Student: The target is a putative PIN-family toxin component of a toxin-antitoxin system, from unclassified Candidatus Kentron.
Target sequence: MNEPYRAVIDTNVLVAGLYSASGASHQILQWVEQGEIVPFLSTTLLFEYEELLRRKQNSLLLTDREIDDVLDGFCSLAETRNIHFLWRPQLSDPKDDHVLELAVAASVADIITHNVKDFSRASSFGVRVIRPAELLLTLRKLRRDTPRSSIPSGELPWVH
Starting nanobody: QVQLVESGGGLVQPGGSLRLSCAASGSTSGIMLWGWYRQAPGEQRESVASMRILLPTKYADSVKGRFTISRDNAKNTVALQMNSLKPEDTAVYYCHAIGSYGGESYEYWGQGTQVTVSS

Co-folded model of the target and the binder:
């Protein structure tokens, strides 16, 4: 049995995919909706999602309720992890440490981000950092060769 | 520029069904929101249904459980399946879209298609 692709989705990918229907970030979000990608969340990442969505609310054309709906939907599709204090990765921007910590804690090999430079030390923790466009190429090969079962209707909190 | 064209309207008896379709042409790759509105004579245009990535599909309370919005990305079409139609569903139905281009958002409207529910 093939498992769905497991990844941590950086906040800039979420925002880019909500901003425009053209591009790899939007396709990544479609695959999250379809269950082909299982995103991983921590409370810190979810708070970061909310903070940025509310800051960019006007450019995204989202109401307060719609922001709540996006966050609730993401939570229902995601796996969550608690992060222990006992060790912390050190990145050049400490605000990104929690994203790497989540990937390590969840035993997830990939962080999907547009800003790969912010995670330059991720490889020393066994975590790959991949741009949406690169991931899209990889997953298109897998989808072509492997039909995926759809999640039965009525089991997702949001659908198309 | 995006152009929207509705089809599928008509006259139907109460309890019947209709399927509206909206075909989009032009620069459609930037459309991030699709919707249907309706306007009855003498009334304000009201949202009937809308859809956007990562949001639950939204419906007006008066149509929940009876109407379904759907999209066919391959054909650049959006549809509204209307079941269990009632006389109060009589209205002109408009396809609606919002696209994001060059950092700005644009609204697009179709010309509308008449739906009449009458015995």
């Amino acid at each position: 049995m093939n498992e769905p692709y497991r990844a941590v989705i950086d906040t800039n990918v979420l925002v880019a995919g909500l901003y425009s229907a053209s591009g790899a970030s939007h396709q990544i979000l479609q695959w999250v909706e379809q269950g082909e990608i299982v995103p991983f969340l921590s409370t810190t990442l979810l708070f970061e999602y909310e903070e940025l969505l509310r800051r960019k609310q006007n450019s995204l054309l989202l109401t307060d309720r719609e922001i709540d709906d996006v966050l609730d939907g993401f939570c229902s599709l995601a796996e969550t992890r608690n992060i222990h204090f006992l060790w912390r990765p050190q990145l050049s921007d400490p605000k990104d440490d929690h994203v790497l910590e989540l990937a390590v804690a969840a035993s997830v090999a990939d962080i999907i981000t547009h800003n790969v430079k912010d995670f330059s030390r991720a490889s020393s923790f066994g975590v790959r950092v991949i741009r949406p466009a690169e991931l899209l190429l990889t997953l298109r090969k897998l989808r072509r060769d492997t039909p995926r079962s759809s999640i039965p209707s009525g089991e997702l909190p949001w659908v198309h | 520029q995006v152009q929207l064209v509705e089809s599928g309207g008509g006259l139907v008896q109460p309890g019947g069904s209709l399927r509206l379709s909206c075909a989009a042409s032009g620069s459609t790759s930037g459309i991030m929101l699709w919707g249907w509105y309706r306007q009855a004579p003498g009334e304000q245009r009201e949202s009937v249904a809308s859809m956007r990535i990562l949001l639950p599909t939204k419906y007006a309370d008066s149509v929940k459980g009876r109407f379904t919005i759907s999209r066919d990305n391959a054909k650049n079409t959006v549809a509204l399946q209307m079941n269990s139609l009632k006389p109060e569903d009589t209205a002109v139905y408009y396809c609606h879209a919002i696209g994001s281009y060059g950092g700005e958002s644009y609204e697009y409207w179709g010309q509308g298609t008449q739906v009449t529910v009458s015995s």
Structures and outcomes here all come from a structure prediction model; no assay has measured any binding.

Student: Counting residues straight along each chain, the first candidate carries R52V in CDR2 and S105I in CDR3, written R52->V and S105->I. How does it fare?

Tutor: It is a far poorer predicted binder, so the starting design stays the reference. There, the binder's R52 side chain hydrogen-bonds to the backbone of the target's L18, L60 and L61 and rests against L62, while S105 touches L61. With both substitutions the model finds no placement it trusts. Valine is uncharged and cannot form R52's hydrogen bonds, which probably matters, but the pair cannot be separated here.

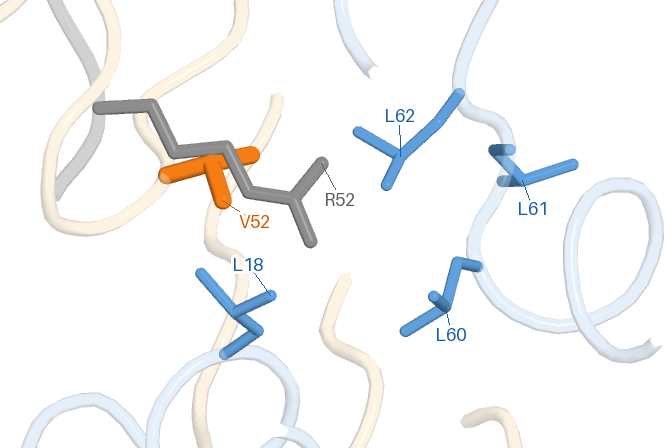
Close-up of R52->V with the old side chain in gray, the new one in orange, and the target's L18, L60, L61 and L62 in blue. Dashes in these pictures mark polar contacts in a single prediction; the text counts only contacts that most of the models share.

Student: P56->R, also in CDR2, is made alone on that reference. What does it do?

Tutor: It is predicted to be neutral, and the reference is kept. The binder's P56 sits against the target's D69 and W158; R56 holds on to W158 but not D69. That is a little surprising, since arginine's positive charge could suit an acidic residue. Elsewhere, CDR1 gains contacts: the backbones of S29 and I31 hydrogen-bond to S20 and A21 of the target, and M32 meets L60. Perhaps these gains offset the loss.

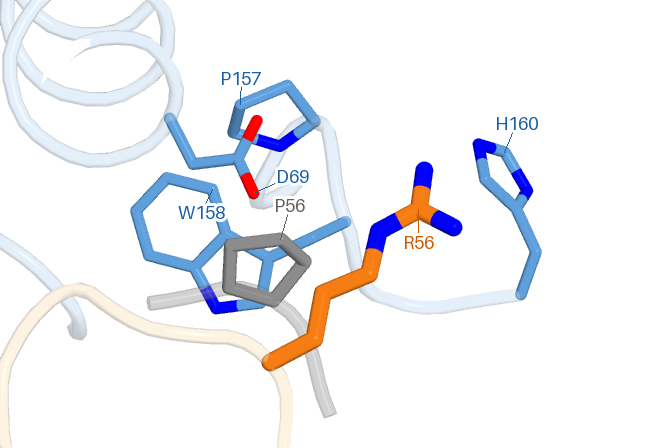
Close-up of P56->R, with the target's D69, P157, W158 and H160 drawn.

Student: The next candidate pairs L55->I in CDR2 with E104->W in CDR3. Where does it rank?

Tutor: It ranks better and becomes the reference. L55 lies against the target's E66, D69 and V70, whereas I55 keeps only E66. E104 makes slight contact with the target's Y19, and W104 has no lasting contact at all. The binder's I53 also loses E33, while the backbone of L54 gains a hydrogen bond to W158. That new bond may help, but the contacts explain the gain only partly, and neither substitution can be credited alone.

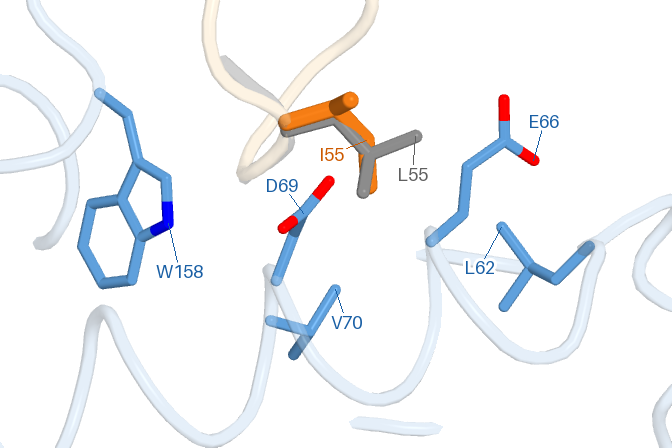
Close-up of L55->I, with the target's L62, E66, D69, V70 and W158 drawn.

Student: Now R52->K and I53->Y, neighbors in CDR2, are changed together. What happens?

Tutor: Predicted affinity falls steeply, and the reference stands. Before the change, R52's side chain bonds to the backbone of the target's L60 and L61 and covers L62, while I53 sits against H26, L29 and Q30. Afterwards the model has no reliable pose to offer. Lysine keeps the positive charge, so charge alone does not rescue this pair. Tyrosine is also much bulkier than isoleucine, and either change could be at fault.

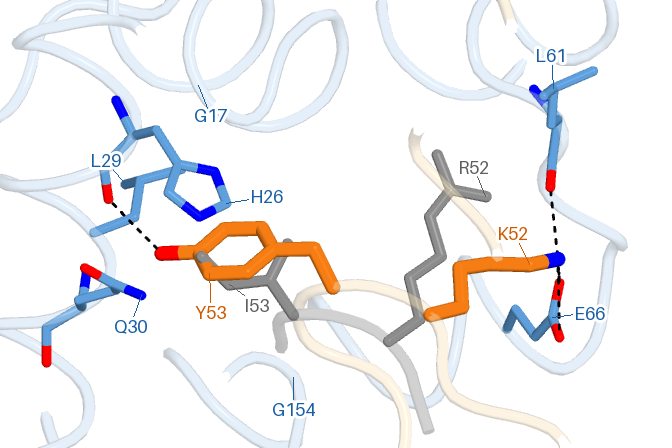
Close-up of I53->Y and R52->K, with the target's G17, H26, L29, Q30, L61, E66 and G154 drawn.

Student: What about R52->Y together with L54->I?

Tutor: This candidate is predicted to be strongly deleterious; the reference is unchanged. It disturbs two busy residues. R52 has the contacts just described, and the binder's L54 reaches the target's L29, E33, V70, F74 and W158, with its backbone hydrogen-bonded to E33 and W158. The binding pose is again lost. Tyrosine lacks arginine's charge, a likely handicap, but the share owed to L54->I is unknown.

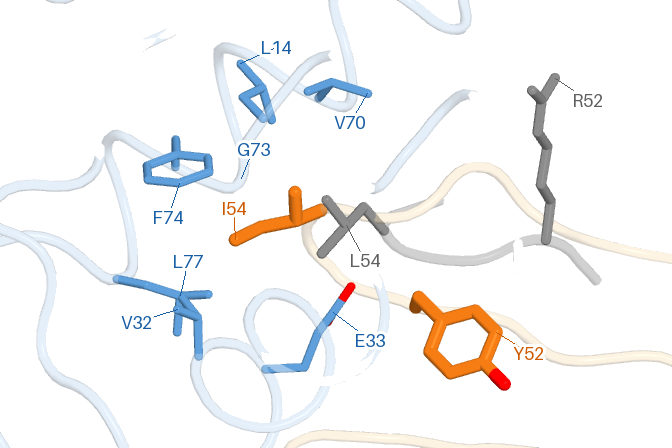
Close-up of L54->I and R52->Y, with the target's L14, V32, E33, V70, G73, F74 and L77 drawn.

Student: R52->S is tried with nothing else altered. Does the outcome change?

Tutor: Computed binding goes down just as sharply, and the reference remains. This time position 52 is isolated. Serine is small and uncharged, too short to replace arginine's reach to the target's L60, L61 and L62, and the model cannot place the binder with confidence. The likeliest reading is that the interface depends on those contacts from R52.

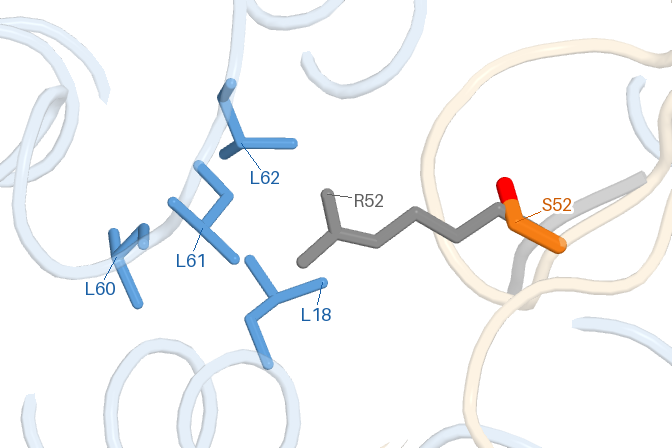
Close-up of R52->S, the variant laid onto the earlier design's pose, with the target's L18, L60, L61 and L62 drawn.

Student: S29->R moves to CDR1, again as a single substitution. How is it predicted?

Tutor: As a far poorer predicted binder, so the reference holds its place. S29 only grazes the target's A21 and S22, yet replacing it leaves no dependable pose. Arginine is much larger and carries a charge, and this small, tight spot probably has no room for it. A residue with few contacts can still matter by staying out of the way.

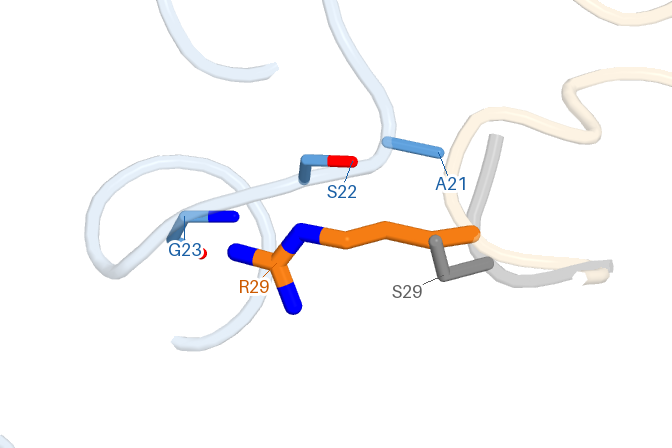
Close-up of S29->R, the variant laid onto the earlier design's pose, with the target's A21, S22 and G23 drawn.

Student: Three substitutions come together next: I31->L in CDR1, and I53->L and T57->S in CDR2. What is the result?

Tutor: The candidate ranks far worse and is not carried forward. L31 keeps the same light touch on the target's A21, and L53 keeps H26, L29 and Q30 while adding E33. The losses lie elsewhere: T57's hydrogen bond to H160, the contact between the binder's M51 and H160, and the hydrogen bond from L54's backbone to W158. Weaker ties to H160 and W158 may account for the drop, but no single substitution can be blamed.

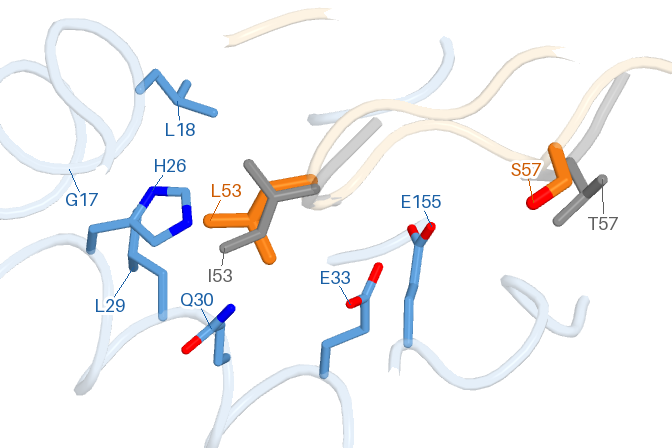
Close-up of I53->L and T57->S, with the target's G17, L18, H26, L29, Q30, E33 and E155 drawn.

Student: Another triple falls in CDR3: I98->A, S100->T and Y106->V. How does it compare?

Tutor: It is a better predicted binder, and it becomes the reference. Positions 98 and 106 have no steady contact with the target before or after. S100's side chain hydrogen-bonds to the backbone of the target's Y19; T100 instead rests against L61. Threonine's extra methyl group may suit that greasy neighbor. Yet M51 loses H160 and L54 loses E33, so the contacts do not fully explain the gain, which belongs to the three substitutions jointly.

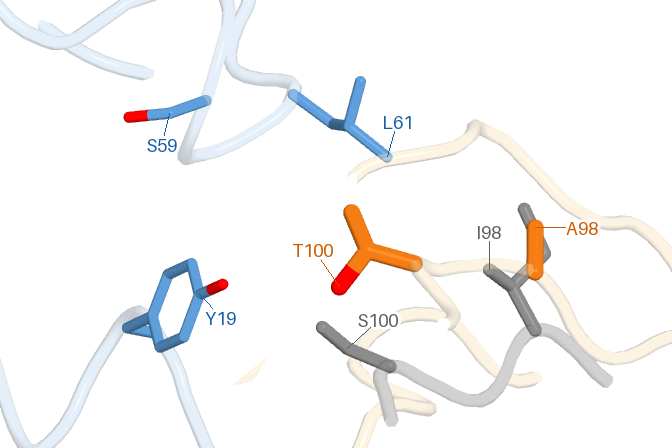
Close-up of S100->T and I98->A, with the target's Y19, S59 and L61 drawn.

Student: I53->L now appears by itself on this reference. What does it do alone?

Tutor: It is predicted to be neutral, so the reference stays. I53 touches the target's L18, H26, L29, Q30 and E33, and L53 keeps all of them but L18. L54 also regains E33. Both side chains are greasy and similar in size, which fits the small effect. It also suggests that I53->L was not the main trouble in the earlier triple, though the background has since changed.

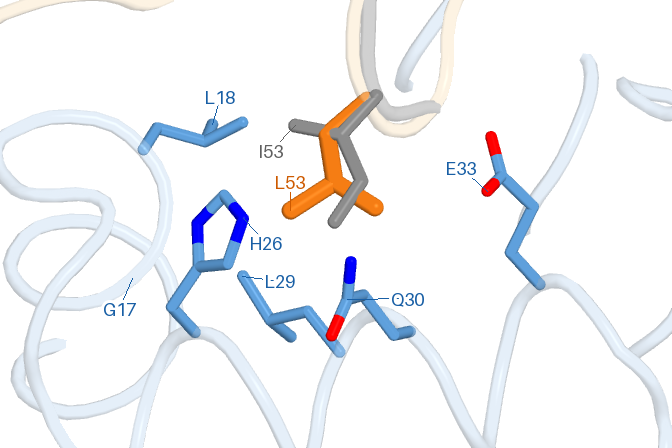
Close-up of I53->L, with the target's G17, L18, H26, L29, Q30 and E33 drawn.

Student: T57->P is the only substitution in the following candidate. Is it tolerated?

Tutor: Not well: computed binding goes down, and the reference is kept. Neither T57 in this reference nor P57 has a steady contact with the target. The binder's L54 even gains E33, and I55 gains V70. The contacts therefore do not explain the decline.

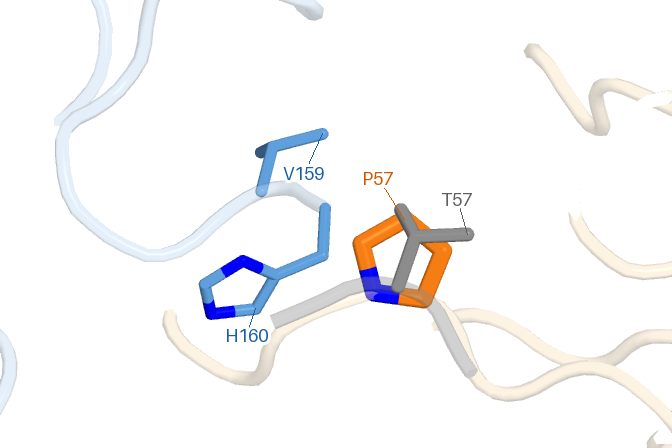
Close-up of T57->P, with the target's V159 and H160 drawn.

Student: R52->V returns, this time with P56->Q. What does the model say?

Tutor: It predicts a large loss, leaving the reference in place. R52 is bonded to the backbone of the target's L60 and L61 and covers L62, and P56 lies against D69. With V52 and Q56 there is no credible pose. Losing arginine's polar, charged side chain is the likelier cause, given the result for R52->S alone, but Q56 is not cleared.

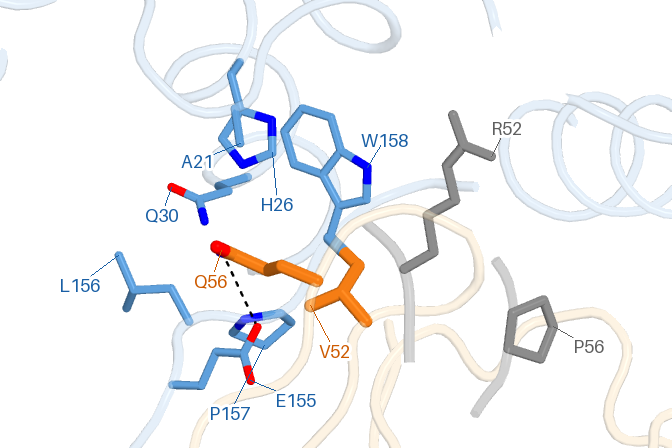
Close-up of R52->V and P56->Q, with the target's A21, H26, Q30, E155, L156, P157 and W158 drawn.

Student: I55->L restores the starting residue at position 55. Where does that leave the candidate?

Tutor: It ranks worse, so I55 stays in the reference. L55 actually makes more contacts, adding the target's D69 and V70 to E66, and T100 gains a hydrogen bond to Y19. Against that, the backbone of L54 loses its bond to W158, which may be part of the cost. This single test supports isoleucine at 55, and suggests it contributed when it arrived with W104.

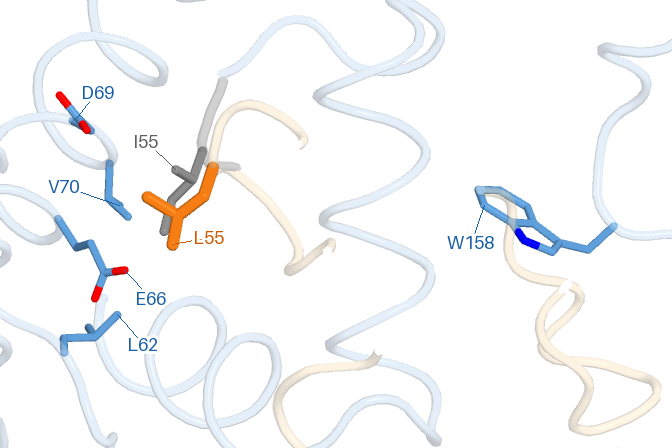
Close-up of I55->L, with the target's L62, E66, D69, V70 and W158 drawn.

Student: L54->F puts an aromatic ring in the middle of CDR2. What follows?

Tutor: Predicted affinity falls by a large margin, and the reference is retained. F54 still meets the target's L29, V70 and F74, and adds V32, E33 and L77. What disappears is W158, both the side-chain contact and the backbone hydrogen bond. Phenylalanine is larger than leucine and may fit less well here, though the contacts alone hardly account for so big a drop.

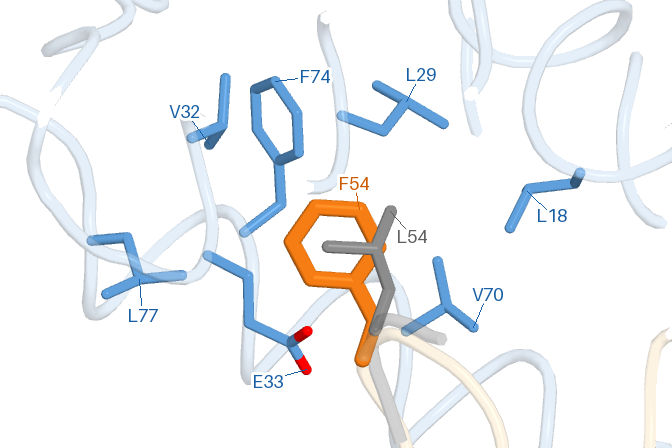
Close-up of L54->F, with the target's L18, L29, V32, E33, V70, F74 and L77 drawn.

Student: G99->I in CDR3 swaps the smallest side chain for a bulky greasy one. How does it rank?

Tutor: It ranks better and becomes the reference. G99 has only a glancing contact with the target's L61, and I99 has no steady one, so any benefit is probably indirect. L54 regains E33, and the backbones of the binder's G103 and the target's S59 now hydrogen-bond, while the bond from S29's backbone to S20 is lost. Why the balance is favorable remains unclear.

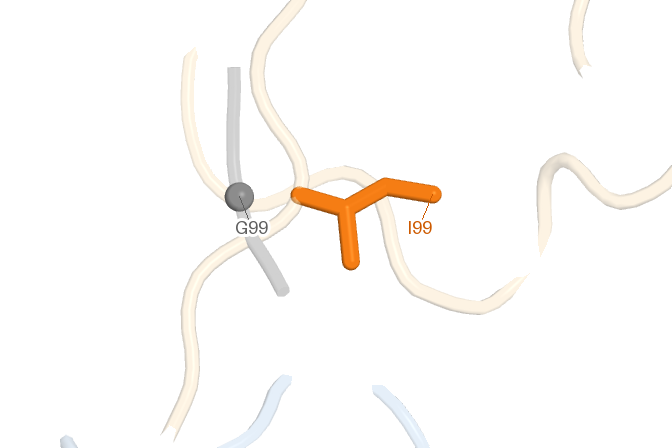
Close-up of G99->I, the old binder laid onto the new pose, with no target residue near enough to be drawn.

Student: Which design finishes on top?

Tutor: The last one, carrying L55->I, E104->W, I98->A, S100->T, Y106->V and G99->I. It is predicted to bind far better than the starting design.
Final nanobody: QVQLVESGGGLVQPGGSLRLSCAASGSTSGIMLWGWYRQAPGEQRESVASMRILIPTKYADSVKGRFTISRDNAKNTVALQMNSLKPEDTAVYYCHAAITYGGWSVEYWGQGTQVTVSS

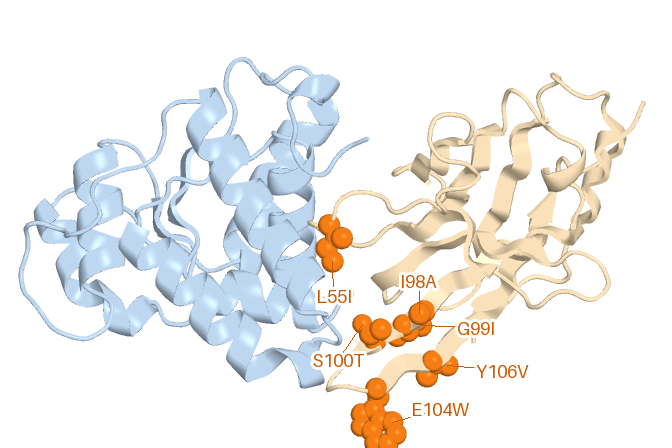
The whole final complex, with the target in pale blue, the binder in pale orange, and side chains that differ from the start as orange spheres.

Student: So what does this target want from a binder?

Tutor: The predictions favor a CDR2 that carries most of the interface. Position 52 should stay arginine, hydrogen-bonding to the backbone of the target's L18, L60 and L61: serine fails alone, and valine, lysine and tyrosine fail in combinations. Position 53 wants a greasy side chain against H26, L29, Q30 and E33; isoleucine and leucine serve about equally, while tyrosine is doubtful, having been tried only alongside R52->K. Position 54 favors leucine, set among L29, V70, F74 and W158. Phenylalanine is predicted to be harmful there, and isoleucine is unproven because it came with R52->Y.

Isoleucine is preferred to leucine at 55, even with fewer contacts. Position 56 accepts proline or arginine, and proline at 57 is best avoided. K58 pairs its positive charge with the target's E66, a sensible match to keep, though it was never varied. In CDR1, position 29 should stay small, since arginine there is predicted to be very costly. CDR3 offers room for improvement: isoleucine at 99 helps alone, while the gains with A98, T100 and V106, and with W104, came in groups and cannot be assigned singly. Above all, the number of contacts is a poor guide here, as L55 and F54 both show.